# Reading an antibody interface, swap by swap

The target, a VOC family protein from Actinomycetota: MTQTATPNPVTWFEIHSADPDRTKAFYGSVFGWTFDDSMPGYSMIDLGDGAPIGGGIAHNDNQYPNDAVFLVQVPDVAAALAAVTEHGGSVVAEQQQTPIGLTFGYAANPDGSVFGVWCPPAE

The starting antibody Fv: VH: EVQLVESGGGLVQPGGSLRLSCAASGFTSSKANYHWVRQAPGKGLEWVASIYTGVGNTYYADSVKGRFTISADTSKNTAYLQMNSLRAEDTAVYYCARIRFWVGRGMYISLAYWGQGTLVTVSS VL: DIQMTQSPSSLSASVGDRVTITCRASQDIYNSLAWYQQKPGKAPKLLIYSADRLQSGVPSRFSGSRSGTDFTLTISSLQPEDFATYYCQQTDIWDPLWTFGQGTKVEIK

Co-folded model of the target and the binder:
Amino acid sequence: MTQTATPNPVTWFEIHSADPDRTKAFYGSVFGWTFDDSMPGYSMIDLGDGAPIGGGIAHNDNQYPNDAVFLVQVPDVAAALAAVTEHGGSVVAEQQQTPIGLTFGYAANPDGSVFGVWCPPAE
Amino acid sequence: EVQLVESGGGLVQPGGSLRLSCAASGFTSSKANYHWVRQAPGKGLEWVASIYTGVGNTYYADSVKGRFTISADTSKNTAYLQMNSLRAEDTAVYYCARIRFWVGRGMYISLAYWGQGTLVTVSS
Amino acid sequence: DIQMTQSPSSLSASVGDRVTITCRASQDIYNSLAWYQQKPGKAPKLLIYSADRLQSGVPSRFSGSRSGTDFTLTISSLQPEDFATYYCQQTDIWDPLWTFGQGTKVEIK
């Protein structure tokens, strides 16, 4: 099996919280973050003009852990999740999609550490 | 070179039908998203319809719902706008457009690619 | 639907003037706003994405800013090629129903 020439990059992060309002207040007070709540249950984080990466705060519906995860950008989320399982990880959430075709999912490595995978919409 | 070329515009009577085409070249993805934006003479831009082929979703402005249908043939790199029950207020230049996506401090889309438009005139 | 209210509808200005155009969203759209320039008989051209990011090839005299739901396009020193109509557009990745502002025509004085 050949190694790819370019690694899949980390391009986004998320904070999953049972209490997003409290979480936003905390990061706002400590680090000066501000937030955009245009999507129910998901807040985009405003990290300022020079930030190399952005992120969001998502309500975990009290069914998932409070955690902070990176998301790896991949060309195909379902294929990435299958590869995770093939290599001893597990799927935490199968592929989901937004109205414009952004896709995402969540997995855990063999030690149980959760991360996400995502794919931009087509242009 | 990325190009979008609209065709199929012309003169049509009220109540008539017309099918616009948008041929795309220079894009290599099998997934393609197309948008129609129109501009009535002397007026502003109005988004009309979008198709997101990868997920199979279509969306329409309220002014055209039930009358217009957007579709795409990915094997031909072409999108279509079927316009039925045409009215005088549908008279416009119709632009085909496609997005560019950015990720960094946030996730953003904008209509970065535009055709030159095709004129539809609805007149008795 | 998100409504975009753009002002003024037209303005007259001279070469060298500082020009400011505003656009207000009916609800919070974060930085999901683009600005377009359109010259007569031509397709729109993207100027600014993400409220304040210049598209490649756009001169640095153009800038965008956001304060809450108010967005501003500024031309710091108007040039002859800048006489055109300018549009804002909501571009939220969560809302596939897009809307444009009504446009601002910038005319030579």
């Amino acid at each position: 099996m050949t190694q790819t020439a370019t690694p899949n990059p980390v391009t986004w992060f998320e904070i999953h919280s049972a209490d997003p309002d409290r979480t936003k207040a905390f990061y706002g007070s400590v680090f000066g973050w501000t937030f955009d709540d245009s999507m129910p249950g998901y807040s985009m984080i405003d990290l300022g003009d020079g930030a190399p990466i952005g992120g969001g705060i998502a309500h975990n519906d009290n069914q998932y852990p409070n955690d902070a995860v990176f998301l790896v950008q991949v060309p195909d989320v379902a294929a990435a999740l299958a590869a995770v399982t093939e290599h001893g990880g597990s799927v935490v959430a199968e592929q989901q999609q937004t109205p414009i075709g952004l896709t995402f999912g969540y997995a855990a490595n063999p030690d149980g550490s959760v991360f996400g995978v995502w794919c931009p919409p087509a242009e | 070179e990325v190009q979008l070329v609209e065709s199929g515009g012309g003169l049509v009577q009220p109540g008539g039908s017309l099918r616009l085409s948008c041929a795309a070249s220079g894009f290599t993805s099998s997934k393609a998203n197309y948008h129609w934006v129109r501009q009535a003479p002397g007026k502003g831009l109005e988004w009309v319809a979008s198709i997101y082929t990868g997920v199979g979703n279509t969306y329409y402005a309220d002014s055209v719902k039930g009358r217009f249908t957007i579709s795409a043939d990915t094997s031909k790199n072409t999108a279509y706008l079927q316009m039925n029950s045409l009215r005088a207020e549908d008279t416009a230049v119709y632009y085909c457009a496609r997005i560019r996506f950015w990720v960094g401090r946030g996730m953003y889309i904008s209509l970065a690619y535009w055709g030159q438009g095709t004129l539809v005139t609805v007149s008795s | 639907d998100i409504q975009m209210t753009q002002s003024p509808s037209s303005l007259s200005a001279s070469v060298g003037d500082r020009v400011t155009i505003t656009c207000r969203a009916s609800q919070d759209i974060y930085n999901s706003l683009a600005w377009y320039q359109q010259k007569p008989g031509k397709a729109p051209k993207l100027l600014i994405y993400s409220a304040d990011r210049l598209q490649s090839g756009v001169p640095s005299r153009f800038s965008g800013s956001r304060s809450g739901t108010d967005f501003t396009l500024t031309i710091s020193s108007l040039q002859p090629e800048d006489f055109a109509t300018y549009y804002c557009q909501q571009t939220d990745i969560w809302d596939p129903l897009w809307t444009f502002g009504q446009g601002t025509k910038v005319e030579i004085k």

Residues prefixed H: or L: belong to the antibody's heavy or light chain, numbered sequentially along each, while unprefixed residues belong to the target. All structures and binding effects here are computed, and only experiments could confirm them.

The site offers a hydrophobic strand surface around W12 and W118, an acidic stretch including D46 and D49, a loop bearing P99 and I100, and a tail from P120 to E123. At the start, CDR-H3 reaches the tryptophans, the tail and D49, while CDR-H2 meets the P99 loop. From the light chain, L:W94 lies against M39, Y42, M44 and T98.

Each variant is compared with the parent sequence, meaning the best design so far.

## 1. H:A32Q and H:V103A

Suppose we introduce H:A32Q and H:V103A: what happens to binding? Predicted binding falls sharply. H:V103 rests against W12 and W118, whereas the shorter alanine reaches only W12. Glutamine at H:32 merely grazes the tail, much as alanine does. The antibody also repositions, and H:N33 loses contacts with A122 and E123. Lost hydrophobic coverage is a plausible cause, though either swap could contribute.

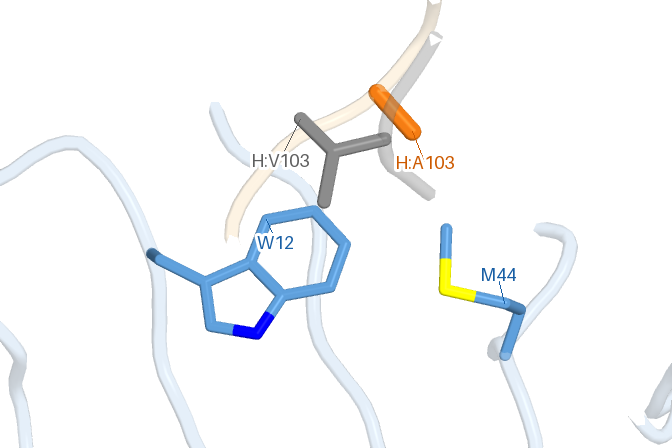
H:V103A near W12 and M44, with the old binder overlaid on the new pose, the old side chain gray, the new one orange and target residues blue. In every panel, a dashed line is a polar contact in that particular model; the description keeps to bonds found in a majority of the models.

## 2. H:R98L and L:D28Y

How is binding affected by H:R98L with L:D28Y? Very negatively, the prediction says. H:R98 lies along E123 and hydrogen-bonds to its backbone, which a leucine side chain cannot do. H:N33 and H:I99 lose tail contacts too. L:D28Y removes a negative charge near D36 but makes no lasting contact, so any relief is probably outweighed by the loosened tail.

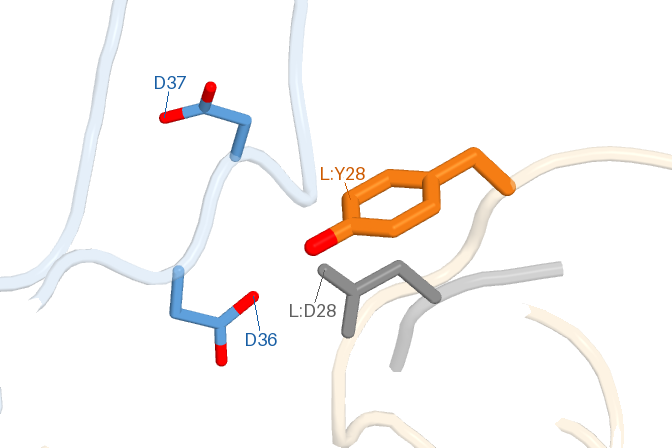
L:D28Y beside target D36 and D37.

## 3. H:V55L and L:R53Y

Should we expect H:V55L and L:R53Y to leave binding intact, or change it? Leave it about intact, by the computation. Leucine keeps valine's contact with Q97 but loses G101. Tyrosine trades the L:R53 salt bridge with D49 for packing and a hydrogen bond to that residue's backbone, while H:G104 finds new backbone partners. Gains and losses seem to cancel, and the parent sequence stays.

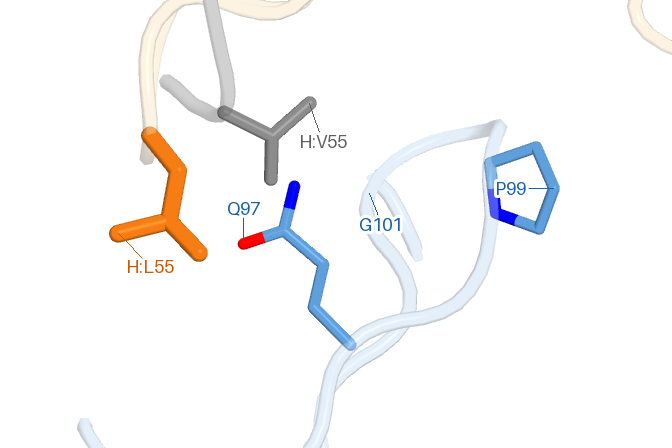
H:V55L with target Q97, P99 and G101.

## 4. H:Y52S and H:R105Y

Does pairing H:Y52S with H:R105Y weaken or strengthen binding? It greatly weakens modelled binding. Serine at H:52 keeps contact with I100 and adds a hydrogen bond to its backbone. Tyrosine at H:105 replaces the D49 salt bridge with a hydrogen bond and packing against G48 and D49. These look like fair trades, so lost contacts elsewhere, including H:Y59's bond to P99, are at best a partial explanation.

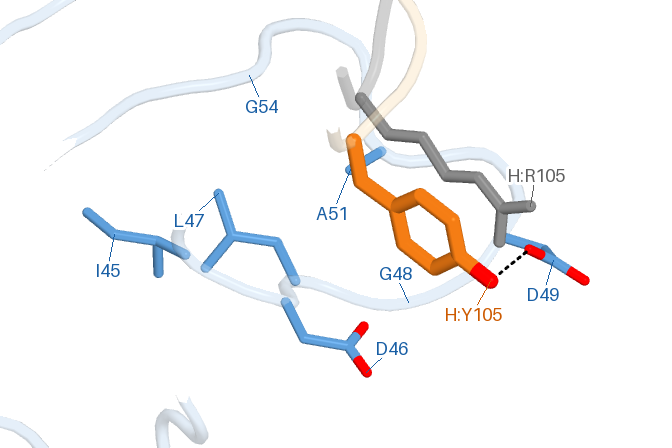
H:R105Y among target D46, G48, D49 and A51.

## 5. H:Y52R and H:V55A

How would you characterise the outcome of H:Y52R with H:V55A? Predicted binding is badly impaired. The original residues cover I100, Q97 and G101. In the variant the antibody sits differently, with arginine against P40 and alanine just brushing D37 and S38. Adding charge and trimming hydrophobic bulk may together dislodge CDR-H2 from its loop.

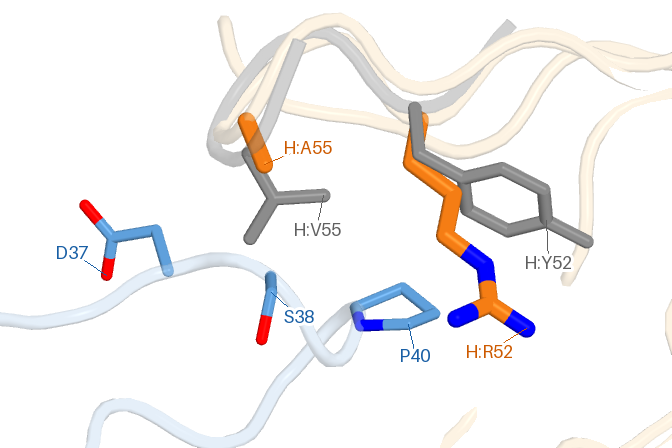
H:Y52R and H:V55A near target D37, S38 and P40, with the old binder overlaid.

## 6. H:G106P and L:D92E

Can H:G106P with L:D92E be regarded as beneficial? No, the pair is predicted to be very detrimental, and no reliable bound structure emerges. In the parent sequence, H:G106 only skims W12 and G54, and L:D92 only skims S38, so contacts explain little. Proline restricts a backbone that glycine leaves flexible, which may distort CDR-H3.

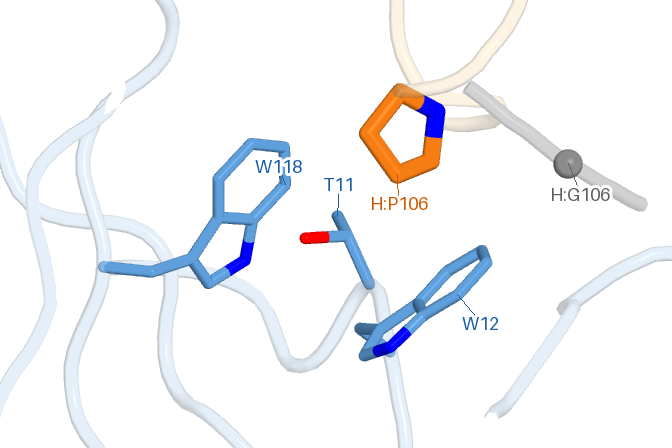
H:G106P overlaid near target T11, W12 and W118.

## 7. H:Y52H and H:I99R

What happens to binding if we introduce H:Y52H and H:I99R? It drops steeply in the prediction, leaving no trustworthy pose. H:Y52 lies against I100, and H:I99 against E123. Arginine might seem a natural partner for glutamate, but isoleucine's compact hydrophobic shape may matter more. The smaller, more polar histidine could equally be responsible.

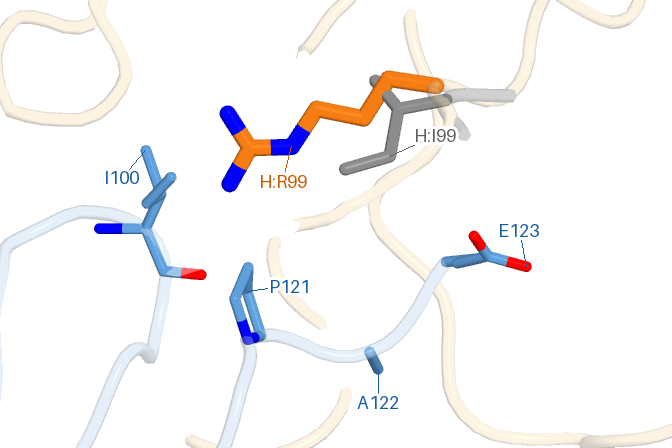
H:I99R overlaid near target I100, P121, A122 and E123.

## 8. H:R100Y and H:F101R

How do H:R100Y and H:F101R affect binding? Very negatively, as computed, and the antibody cannot be placed with confidence. H:R100 hardly meets E123, but H:F101 nestles against W118, P120 and P121. Putting a charge on that nonpolar surface seems the likelier cause.

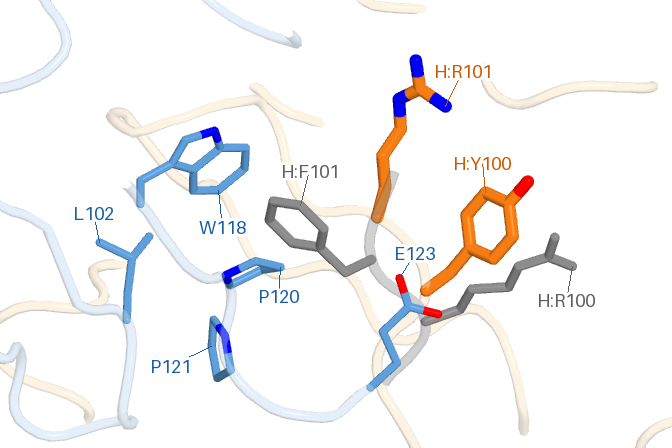
H:F101R and H:R100Y with target L102, W118, P120, P121 and E123.

## 9. H:A32V and H:R105Y

Would H:A32V with H:R105Y preserve binding, or change it? Change it, much for the worse, in a prediction that yields no dependable complex. H:A32 sits at the edge of the tail, and H:R105 pairs with D49. Valine adds branching and tyrosine exchanges charge for a bulky ring, but we cannot tell which matters.

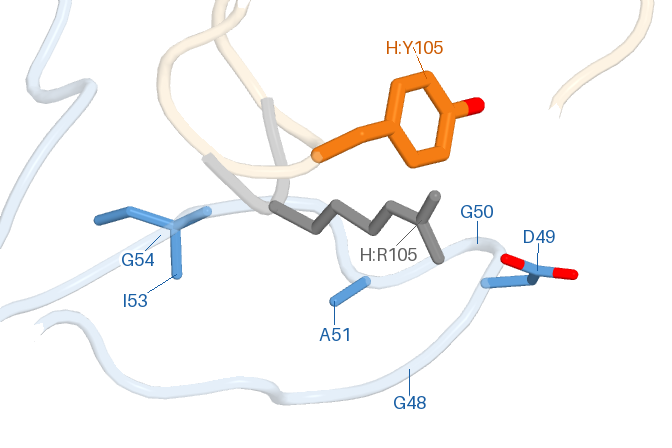
H:R105Y near target G48, D49, A51 and G54.

## 10. H:R100K and L:D92S

Does combining H:R100K and L:D92S weaken or strengthen binding? It strengthens predicted binding, and this variant becomes the parent sequence. Lysine grazes E123 just as arginine does, while serine gives up a faint contact with S38. Nearby, H:R105 gains packing against G48 and A51. Shedding a negative charge may help against an acidic site, but the direct contacts don't explain the gain.

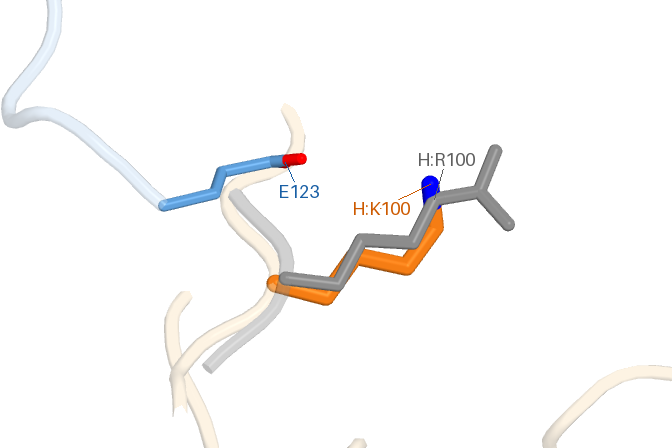
H:R100K beside target E123.

## 11. H:F101Y

How should we describe the outcome of H:F101Y? Binding is impaired in the model. Tyrosine keeps P120 and the backbone hydrogen bond to E123 but loses phenylalanine's packing against W118 and P121. The bond between H:G104 and G54 also goes. Since this swap comes alone, we can infer that the added hydroxyl suits this hydrophobic spot poorly.

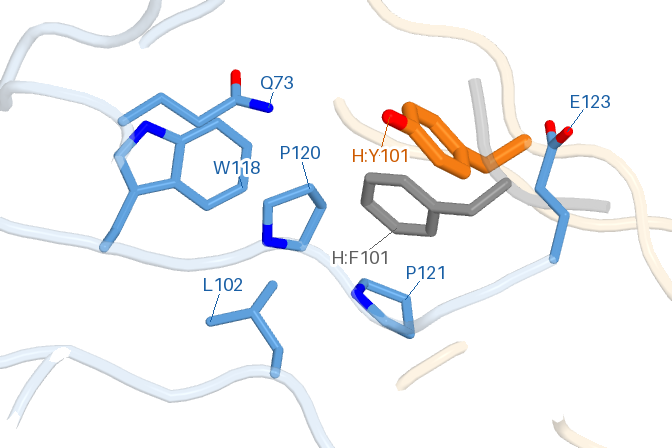
H:F101Y among target L102, W118, P120, P121 and E123.

## 12. H:I99A and H:R105Y

Is H:I99A with H:R105Y beneficial? No, it is expected to be strongly detrimental, with no credible pose. Alanine removes most of a side chain that lies against A122 and E123. Tyrosine cannot reproduce the salt bridges H:R105 now makes with D46 and D49. H:R105Y keeps appearing in much poorer variants, though always with another swap.

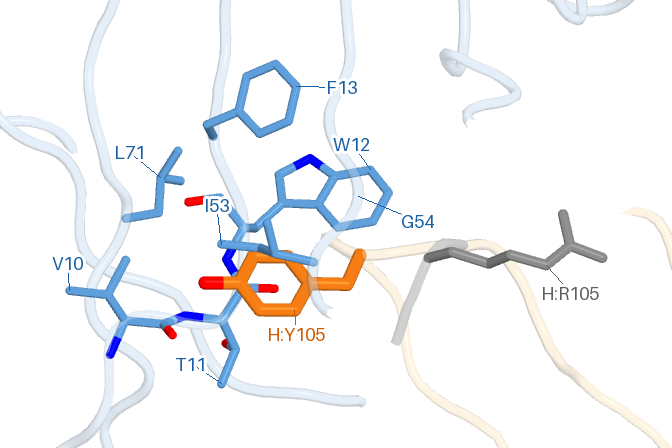
H:R105Y overlaid near target W12, I53 and G54.

## 13. H:N57K and L:Y30K

Suppose we make H:N57K and L:Y30K: what does binding do? Its computed strength decreases greatly. Lysine at H:57 loses asparagine's hydrogen bond to the P99 backbone. Lysine at L:30 still touches D36 but loses tyrosine's hydrogen bond to D46. Neither forms a salt bridge, suggesting that extra positive charge is no substitute for well-placed hydrogen bonds.

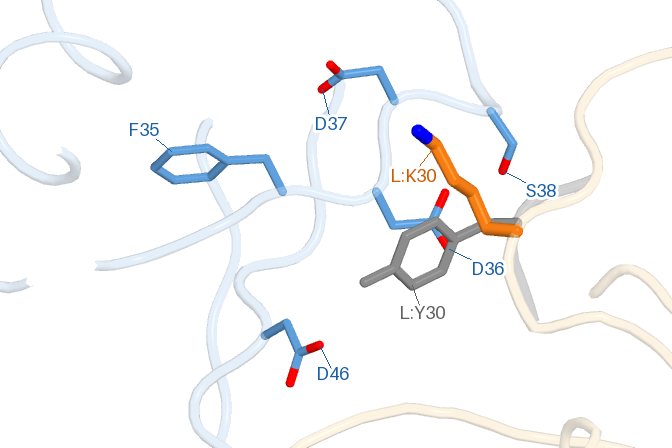
L:Y30K near target D36, D37 and D46.

## 14. H:Y59A and L:D95Y

How is binding affected by H:Y59A with L:D95Y? Positively, according to the prediction, and both swaps enter the parent sequence. Alanine gives up H:Y59's packing and hydrogen bond at P99. At L:95, an aspartate with no lasting contact becomes a tyrosine resting on M39, a good match of ring and methionine. H:N33 also engages I100, while H:V55 loses its contacts. The new packing may drive the gain, but neither swap is tested alone.

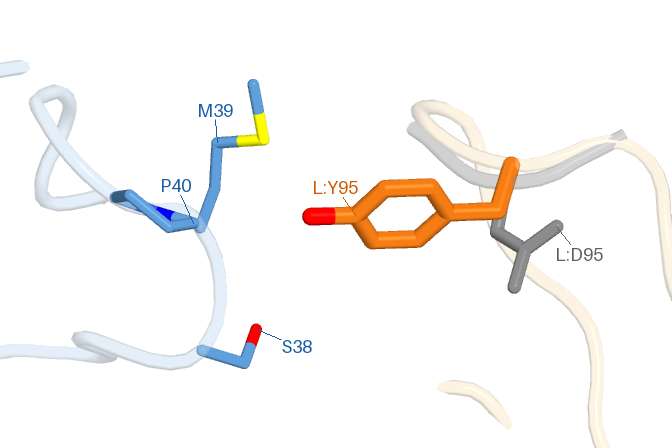
L:D95Y beside target S38, M39 and P40.

## 15. H:K31W and L:I93M

Should we expect binding to survive H:K31W and L:I93M unchanged? No, it is predicted to become much worse. Tryptophan only brushes A122, as lysine does, while methionine turns isoleucine's glancing contact with I100 into firmer packing. However, the antibody moves, and H:N33 loses its hold on I100 and E123. That disruption probably outweighs the local gain.

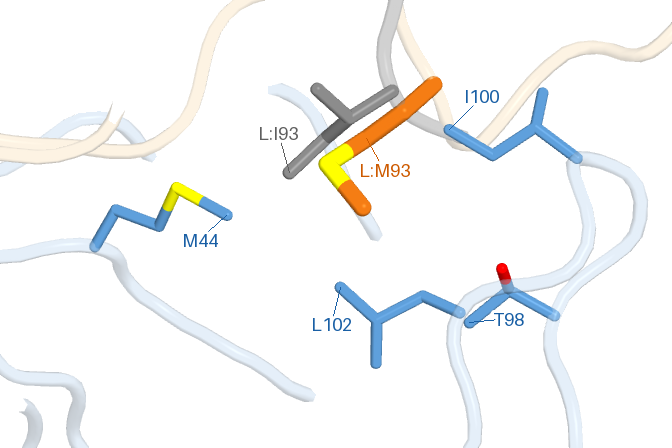
L:I93M among target M44, T98, I100 and L102.

## 16. H:R105N

Does H:R105N weaken or strengthen binding? It strengthens modelled binding and is carried forward. Asparagine surrenders arginine's salt bridges with D46 and D49, keeps contact with A51, and hydrogen-bonds to the G48 backbone. Exposed salt bridges can be worth little once the cost of shedding water is paid. A compact polar side chain may fit this loop better than either arginine or tyrosine.

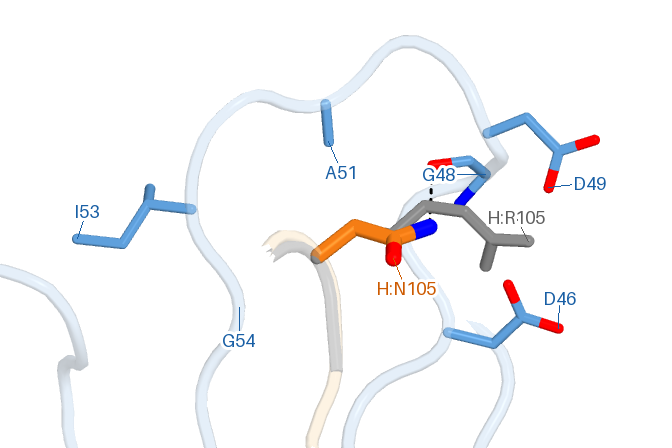
H:R105N with target D46, G48, D49 and A51.

## 17. H:I99E and H:F101Y

How would you characterise H:I99E with H:F101Y? Predicted binding is severely impaired, and no convincing pose is found. Glutamate replaces an isoleucine lying against P121 and E123, where it could repel the acidic tail. Tyrosine, already unfavorable alone, replaces a ring touching L102, W118, P120 and P121. The two costs may compound.

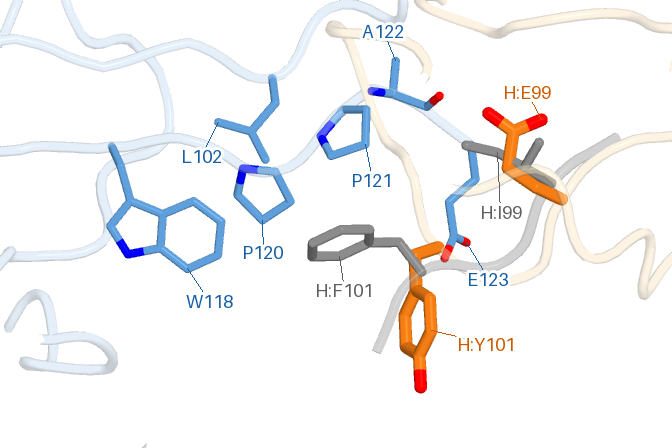
H:F101Y and H:I99E overlaid near target W118, P120, P121 and E123.

## What this target wants

The best design is variant 16, carrying H:Y59A, H:R100K, H:R105N, L:D92S and L:D95Y. It is predicted to bind far better than the start, with a confidently modelled interface.

Its sequence: VH: EVQLVESGGGLVQPGGSLRLSCAASGFTSSKANYHWVRQAPGKGLEWVASIYTGVGNTAYADSVKGRFTISADTSKNTAYLQMNSLRAEDTAVYYCARIKFWVGNGMYISLAYWGQGTLVTVSS VL: DIQMTQSPSSLSASVGDRVTITCRASQDIYNSLAWYQQKPGKAPKLLIYSADRLQSGVPSRFSGSRSGTDFTLTISSLQPEDFATYYCQQTSIWYPLWTFGQGTKVEIK

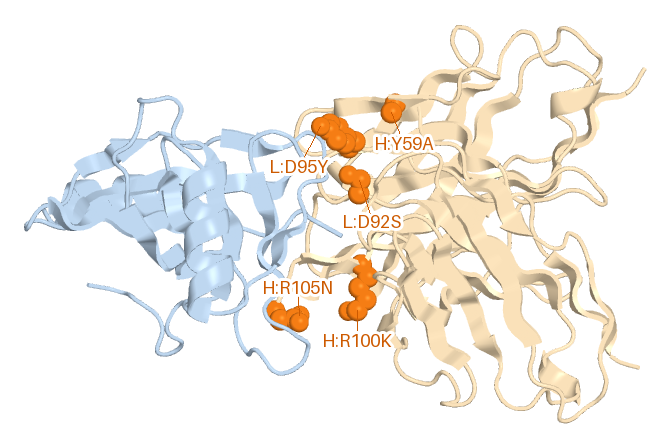
The whole final complex, with the target pale blue, the binder pale orange and side chains that differ from the start as orange spheres.

The predictions favor a hydrophobic center, with H:F101, H:V103 and H:M107 on the surface around W118. At the tail they favor keeping H:R98 for its hydrogen bond and H:I99 for packing. The P99 loop takes aromatic H:Y52 and hydrogen bonds from H:N33 and H:N57, while L:W94 and L:Y95 supply rings for M39.

Along the acidic stretch, the predictions favor well-placed polar groups, notably H:N105 and L:Y30, and salt bridges to D49 appear replaceable. They argue against adding even a hydroxyl at H:101. More tentatively, because those swaps come in pairs, they discourage charging or shrinking H:I99, replacing H:Y52, and putting tyrosine at H:105 or proline at H:106.